Antibody recognition of a Pseudomonas acyl carrier protein

The binder covers a patch of helix and loop on an acyl carrier protein from Pseudomonas, where acidic side chains mingle with small polar residues and a few hydrophobic ones. The binder is an antibody Fv, numbered sequentially along each chain.

Target: MATKTEIKALLASKYGIKEDDILDDTPLSDIMGSDNKLGSYIKDQFDVELSTGELEGASNVDDLAKLLT

Starting design: VH: QVHLVQSGSELKKPGASVKVSCKASGYTFTEHSIKWVRQAPGQGLEWMGWIQPLLGRIAYAQGFTGRFVFSLDTSVDTAFLEISSLKTEDTGIYYCATTEVYDDSGEVIYVNGLAVWGRGTLVTVSS VL: QSVLTQPPSASGTPGQSVNISCSGSSSNIGDKDVYWYQQLPGTAPKLLIYRNNKRPSGVPDRFSGSKSDTSASLAISGLRSEDEADYYCATLPSFRSPGLFGGGTKLTVL

In silico complex, binder last:
């Protein structure tokens, strides 16, 4: 289980963005650019393995939280 | 359908300013950043930076942190690039671009590359 | 220094296949998804390949992309005269990274 707060903290840490600049609907593509390691980071941090299709289908933090709850 | 409509070509003298517009339609303007790309005559593509409408967040690539300013008018879904103190080496085509998202029978498809480009705005700076 | 290196030119004859390479490093190719753009003369760039190997709607399947840890490749089969264009590999900008374009490859169809 991962909270939105925990997800935002992960994104802030890995992608060098202030946590306060991450809203529920901030596009993941603007945070990550073309980085392909988010799945690894989620597995390391939350012990959840998301498929490529699930990750590609998530456009923002809100979508990602739905996948991790 | 997602469209980006850019303002027309500009002919300027050194020292002047120019403001290029990029009007978006066919999507919720805050969902995607607007990326700016420059192409000098006979040269390749060059990232200038981007602006995120939701956050108002701006990032400039190295070399574009001075005379180049991105801005928005969210009331008319328009992004702007302003170049001040124009130099002859600013001559080139300036593109805006964004991503595209569409729904395919219950599956959301994110084309997170720059699938949608404006036609480009030629800025010519000469004495 | 982050650089994506492409050959400045490539050529082929109608009906043949051509590959355009894009060389970099683990940090700018292996850890990233790679994008390809086609620029026909006098026009805006067009997205040809996204996320290494996916085609947007309207891009024919004779265009394909692949990558390894340090390089990417665009393959064009069944080469046609309308494929004569400049081709760019790229990584996308983010809050942290400005992104990269390769230097471009001018493809001539003879």

At the outset, the heavy chain meets the target from Asp21 to Asp30 and near Ser59. The light chain follows the target's loop from Gly33 to Asn36 and reaches its Tyr15, Ile17, Lys37 and Glu56. All structures and outcomes here are computed, with each effect inferred by comparing modelled interfaces and none measured. Every round mutates the running best, initially the starting design.

1. With light-chain Tyr35 to His and Ser94 to Trp in place, predicted binding is far weaker than for the running best. Tyr35 originally rests against target Ser34, and Ser94 against target Met32. The variant has no reliable modelled pose, so crowding by the large tryptophan is only a possibility, inseparable from the change at position 35.

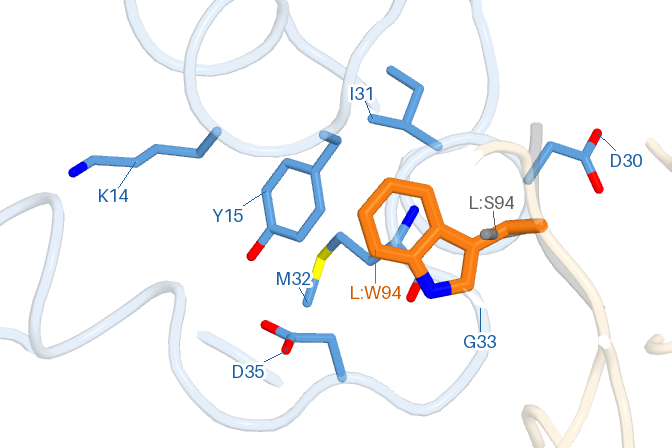
Light-chain Ser94 to Trp is overlaid on the earlier pose near target Tyr15, Met32 and Gly33, with the old side chain gray, the new one orange and target residues blue. Throughout, dashed lines are the polar contacts of just the one model drawn; the text counts only contacts that most of the models share.

2. The predicted affinity of the light-chain Lys32 to Asn variant comes out far behind the running best. In CDR-L1, lysine lies against target Ser34 and makes a backbone hydrogen bond with target Asn36. The variant cannot be placed confidently; asparagine, short and neutral, may offer too little surface to this loop.

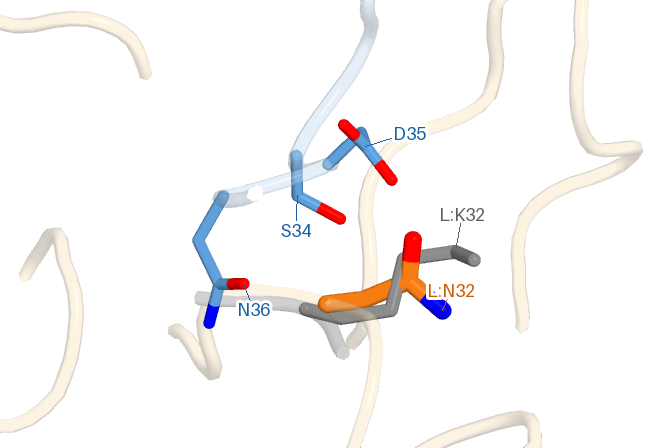
Light-chain Lys32 to Asn is overlaid on the earlier pose beside target Ser34, Asp35 and Asn36.

3. The modelled interface after light-chain Asp31 to Tyr and Leu92 to Gln is plausibly much less stable. Asp31 forms a salt bridge with target Lys37, while Leu92 covers target Gly33 and Ser34. The pair removes both a complementary charge and a nonpolar surface, but with the new pose uncertain, neither can be singled out.

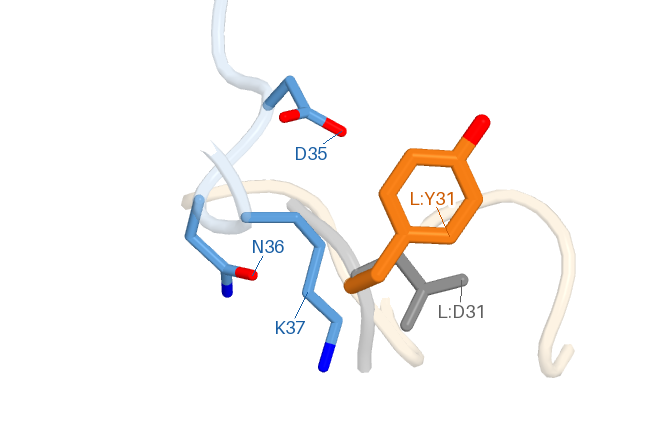
Light-chain Asp31 to Tyr is overlaid on the earlier pose beside target Asp35, Asn36 and Lys37.

4. Light-chain Lys54 to Gln with Phe95 to Met is predicted to destabilize the complex greatly. Lys54 pairs with target Glu56, and Phe95 nestles among target Ile17, Thr26, Asp30 and Ile31. Glutamine has no charge and methionine no flat ring, so either could matter; no dependable pose emerges to decide.

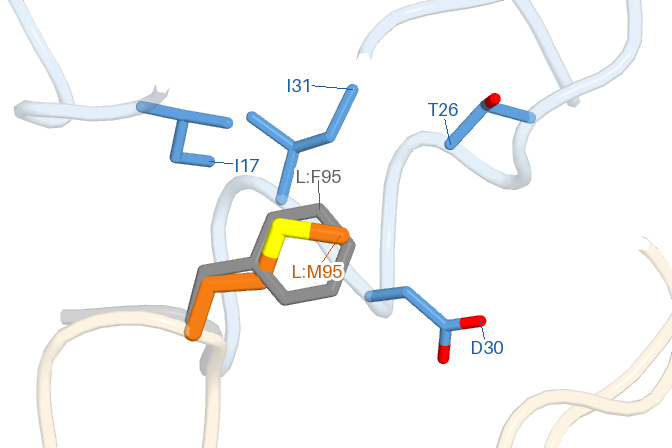
Light-chain Phe95 to Met is shown with target Ile17, Thr26, Asp30 and Ile31.

5. The binder carrying light-chain Lys32 to His and Arg96 to Ile is predicted to outperform the running best. His32 hydrogen-bonds to target Ser34 and the backbone of target Asp35, and lies against both. Its ring may supply a fit that asparagine could not. Ile96 keeps arginine's contact with target Tyr15 but leaves Gly16. Nearby, light-chain Leu92 gains a backbone-to-backbone bond with target Ser34, while light-chain Phe95 releases target Asp30. The mutations share the credit, and both enter the running best.

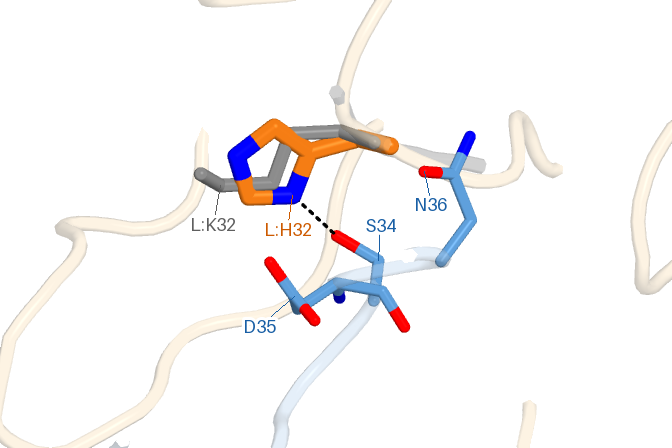
Light-chain Lys32 to His is shown with target Ser34, Asp35 and Asn36.

6. With heavy-chain His32 to Asn and light-chain Lys54 to Gln, binding is expected to be far weaker. The original residues only graze target Asp30 and Glu56, respectively, and neither replacement holds a lasting contact. Light-chain Leu92 also loses its new bond to target Ser34. Such small direct losses do not readily explain so large an effect.

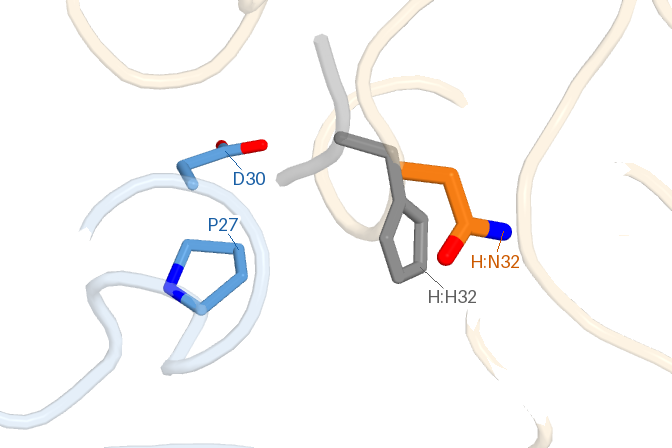
Heavy-chain His32 to Asn is shown with target Pro27 and Asp30.

7. The computed affinity with heavy-chain Ser33 to Glu and light-chain Arg51 to Glu falls far behind. Ser33 hydrogen-bonds to target Asp30, and Arg51 leans on target Glu56. Each mutation puts an acid where it would face another acid. Repulsion is a reasonable inference, although the variant's pose is unresolved.

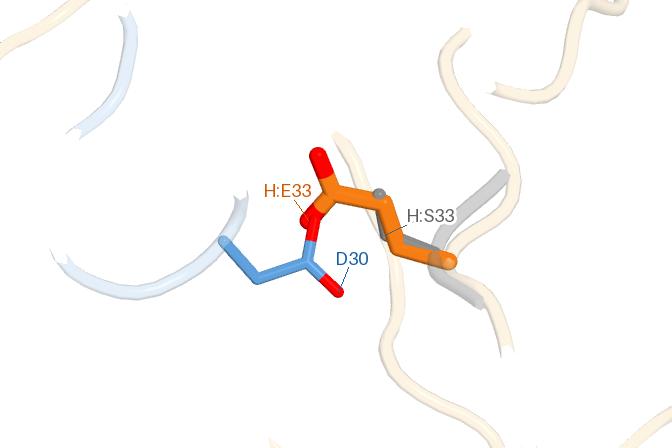
Heavy-chain Ser33 to Glu is overlaid on the earlier pose beside target Asp30.

8. After heavy-chain Leu54 to Gly and Thr99 to Asp, the modelled interface is plausibly more stable. Glycine gives up leucine's contact with target Asp25 and only skims Asp21 and Leu23. In CDR-H3, Asp99 turns threonine's faint touch on target Ser29 into a hydrogen bond, though it sits near the like-charged target Asp30. That bond, or removal of bulk at position 54, may outweigh the repulsion. Both mutations are carried forward.

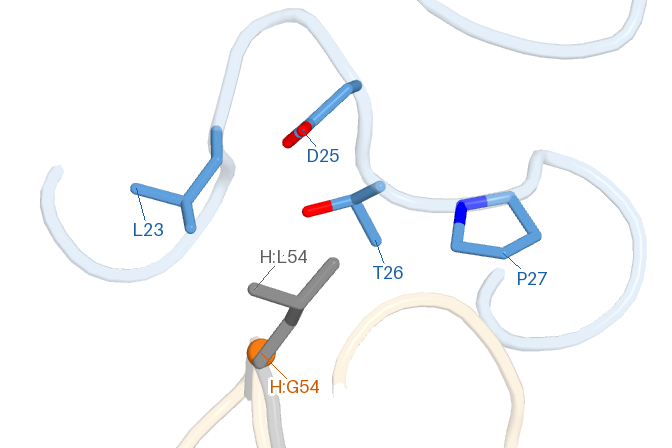
Heavy-chain Leu54 to Gly is shown with target Leu23, Asp25, Thr26 and Pro27.

9. Heavy-chain Arg57 to Gly with light-chain Lys54 to Arg is predicted to destabilize the complex severely. Arg57 now only brushes target Gly16 and Ile17, while Lys54 forms a salt bridge with target Glu56. Arginine preserves that positive charge in a different shape, and glycine may loosen CDR-H2. Without a trustworthy pose, the cause stays open.

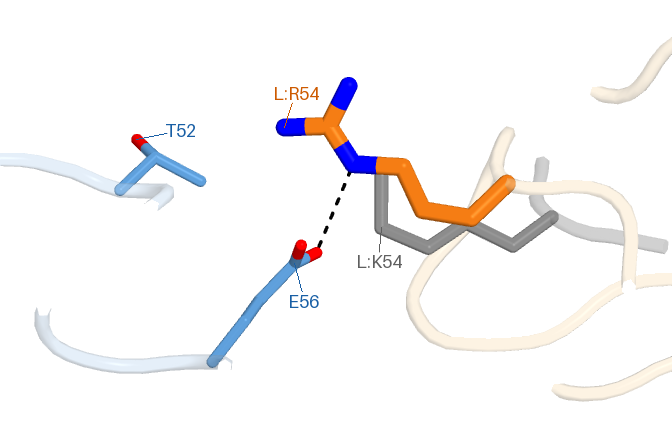
Light-chain Lys54 to Arg is shown with target Thr52 and Glu56.

10. The binder carrying light-chain Leu92 to Ile is predicted to underperform the running best by a wide margin. Leucine covers target Gly33 and Ser34 and makes backbone hydrogen bonds with Ser34; isoleucine scarcely reaches either. The pose shifts, and heavy-chain Ser33 and Gln52 each lose a contact with target Asp30. Since these side chains are isomers, shape probably matters: isoleucine branches closer to the backbone.

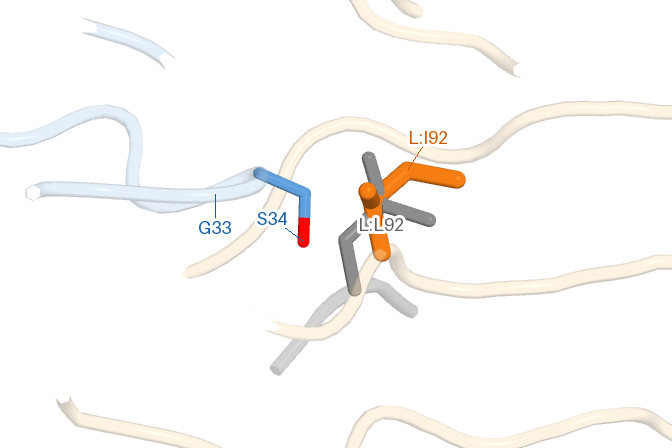
Light-chain Leu92 to Ile is shown with target Gly33 and Ser34.

11. With heavy-chain Glu31 to Arg in place, predicted binding is stronger than for the running best. In CDR-H1, glutamate sits close to the like-charged target Asp25. Arginine lies against that aspartate and forms a salt bridge with it, so the gain probably comes from exchanging repulsion for attraction. This variant becomes the running best.

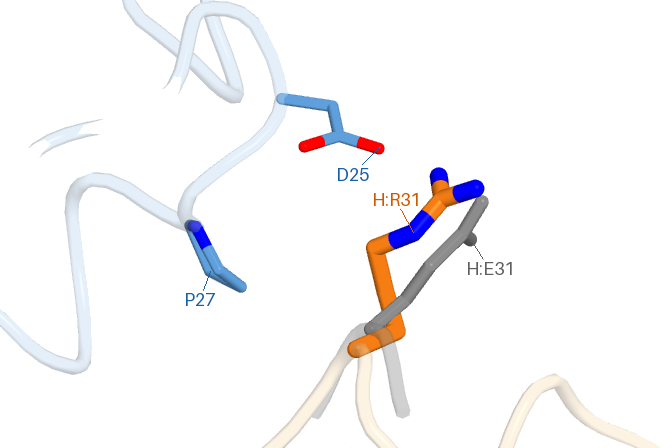
Heavy-chain Glu31 to Arg is shown with target Asp25 and Pro27.

12. The predicted affinity with heavy-chain His32 to Phe and light-chain Asp33 to Leu comes out far behind. Phe32 retains histidine's contact with target Pro27, and Leu33 keeps the backbone bond to target Ser34 while adding contact with Asn36. However, heavy-chain Arg31 trades its salt bridge with target Asp25 for a hydrogen bond to Ser59, and heavy-chain Ser33 loses a backbone bond with target Asp30. These losses apparently outweigh the gains, including a salt bridge from heavy-chain Arg57 to target Asp21.

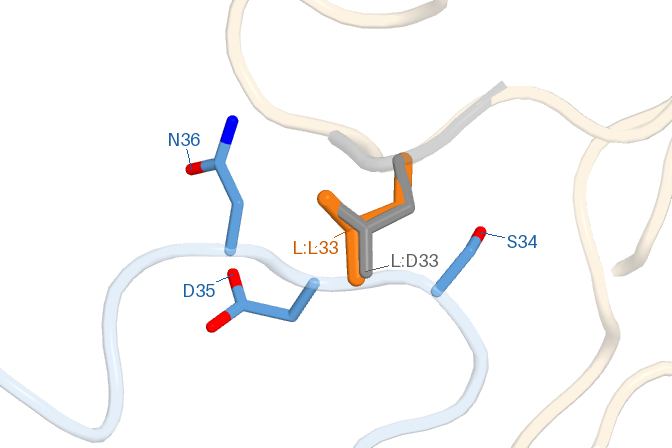
Light-chain Asp33 to Leu is shown with target Ser34, Asp35 and Asn36.

13. The modelled interface after light-chain Asp31 to Tyr and Phe95 to Tyr is plausibly far less stable. Tyr31 keeps the backbone bond to target Asn36 and still touches Lys37, but cannot form the salt bridge. Tyr95 meets target Ile17 as phenylalanine does, and light-chain Leu92 loses a bond to target Ser34. The missing charge would fit round 3 too, though neither round isolates it.

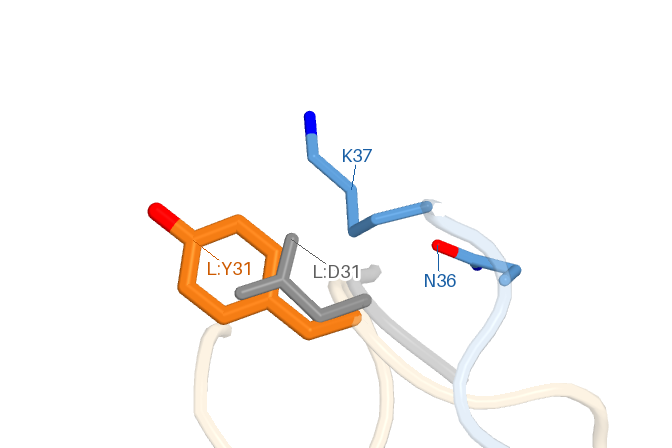
Light-chain Asp31 to Tyr is shown with target Asn36 and Lys37.

14. Heavy-chain Ser33 to Thr is predicted to destabilize the complex. Threonine preserves serine's hydrogen bonds to target Asp30, yet its neighbours suffer: heavy-chain Lys35 loses its salt bridge to that aspartate, and heavy-chain Arg31 and His32 lose packing against target Asp25 and Pro27. The site seems too tight for an extra methyl group, which would also disfavor the glutamate of round 7.

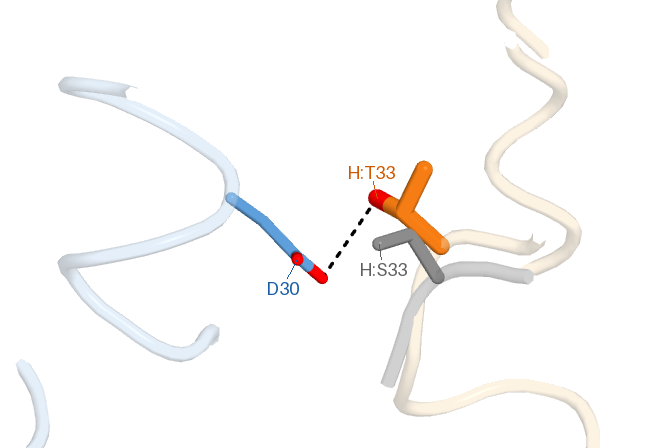
Heavy-chain Ser33 to Thr is shown with target Asp30.

15. The binder carrying light-chain Asp33 to Gln is predicted to roughly match the running best, which stays unchanged. Both residues bond to target Ser34 backbone to backbone, which may explain why the charge is dispensable. Light-chain His32 loses its contacts with target Asp35, and heavy-chain Arg31 its packing on target Asp25, at no evident net cost.

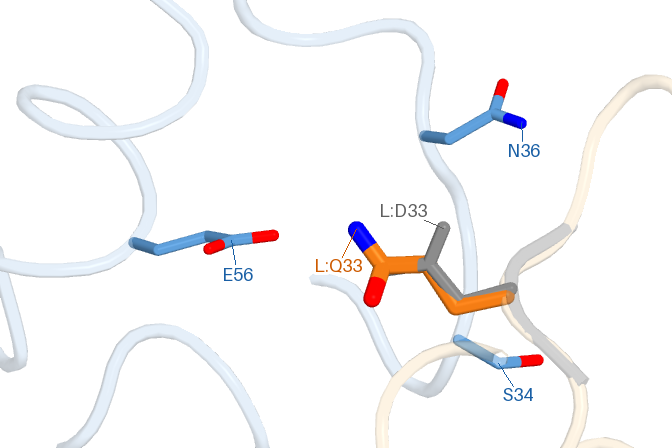
Light-chain Asp33 to Gln is shown with target Ser34, Asn36 and Glu56.

16. With heavy-chain Gly54 to Ser, predicted binding is about the same, and glycine is retained. Serine rests against target Leu23, which glycine hardly reaches. This CDR-H2 position seems to accept a small side chain without profiting from the added contact.

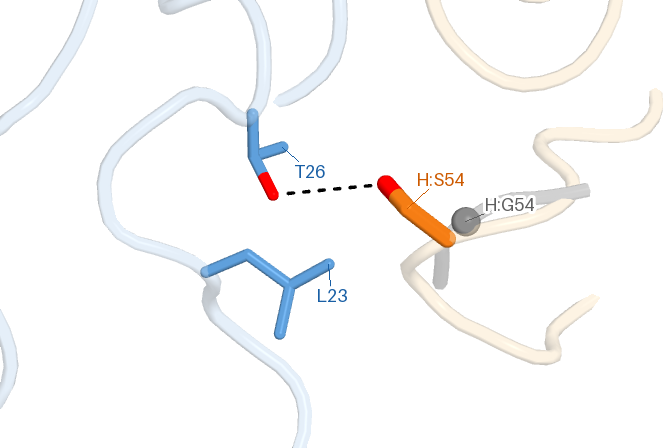
Heavy-chain Gly54 to Ser is shown with target Leu23 and Thr26.

17. The computed affinity with heavy-chain Tyr110 to Phe and light-chain Ser94 to Tyr comes out far behind. Lacking the hydroxyl, Phe110 touches target Ser29 without hydrogen-bonding to it, and leaves Ser59. Tyr94 reaches beyond target Met32 to Tyr15 and Gly33, while heavy-chain Trp50 loses contact with target Asp30. Either the lost bond or bulk at position 94, also suspected in round 1, could be responsible.

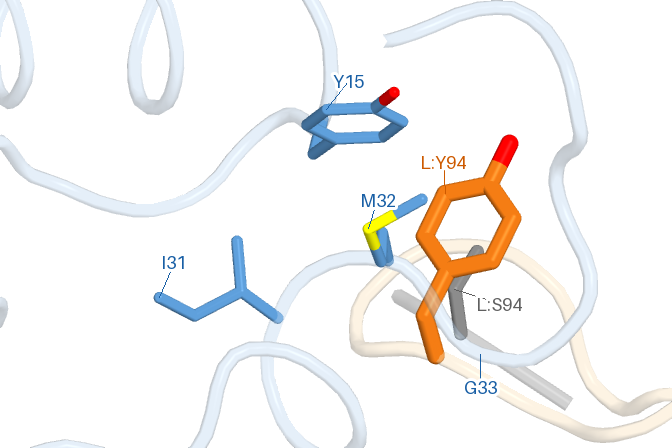
Light-chain Ser94 to Tyr is shown with target Tyr15, Ile31, Met32 and Gly33.

The best design overall is that of round 11, carrying heavy-chain Glu31 to Arg, Leu54 to Gly and Thr99 to Asp, with light-chain Lys32 to His and Arg96 to Ile. Its interface is confidently modelled, and it is predicted to bind far better than the starting design.

Final design: VH: QVHLVQSGSELKKPGASVKVSCKASGYTFTRHSIKWVRQAPGQGLEWMGWIQPGLGRIAYAQGFTGRFVFSLDTSVDTAFLEISSLKTEDTGIYYCATDEVYDDSGEVIYVNGLAVWGRGTLVTVSS VL: QSVLTQPPSASGTPGQSVNISCSGSSSNIGDHDVYWYQQLPGTAPKLLIYRNNKRPSGVPDRFSGSKSDTSASLAISGLRSEDEADYYCATLPSFISPGLFGGGTKLTVL

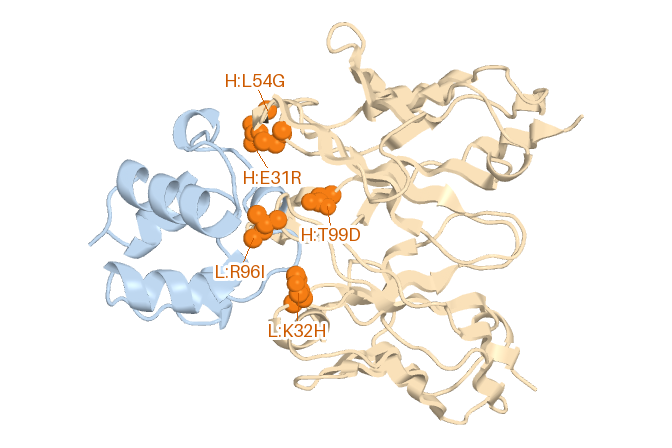
The whole final complex shows the target in pale blue, the binder in pale orange and the side chains changed from the start as orange spheres.

On the heavy chain, the predictions favor a positive residue at position 31 facing target Asp25, and a compact Ser33 joining Lys35, Trp50 and Gln52 around target Asp30. The favored design also offers target Ser29 hydrogen bonds from heavy-chain Asp99 and Tyr110, while heavy-chain position 54 can be glycine or serine.

On the light chain, they favor a close fit to the target's Gly33 to Asn36 loop, through Leu92, His32 and the backbone of residue 33, which can be aspartate or glutamine. Evidence from paired mutations, necessarily less certain, supports light-chain Asp31 opposite target Lys37, Arg51 and Lys54 opposite target Glu56, and nonpolar Phe95 and Ile96 against target Ile17 and Tyr15.

The predictions most clearly disfavor isoleucine at light-chain 92, asparagine at light-chain 32 and threonine at heavy-chain 33. More tentatively, they discourage large aromatics at light-chain 94, replacing heavy-chain His32, and acids at heavy-chain 33 or light-chain 51. An added contact appears to be worth little if it unsettles the bonds around it.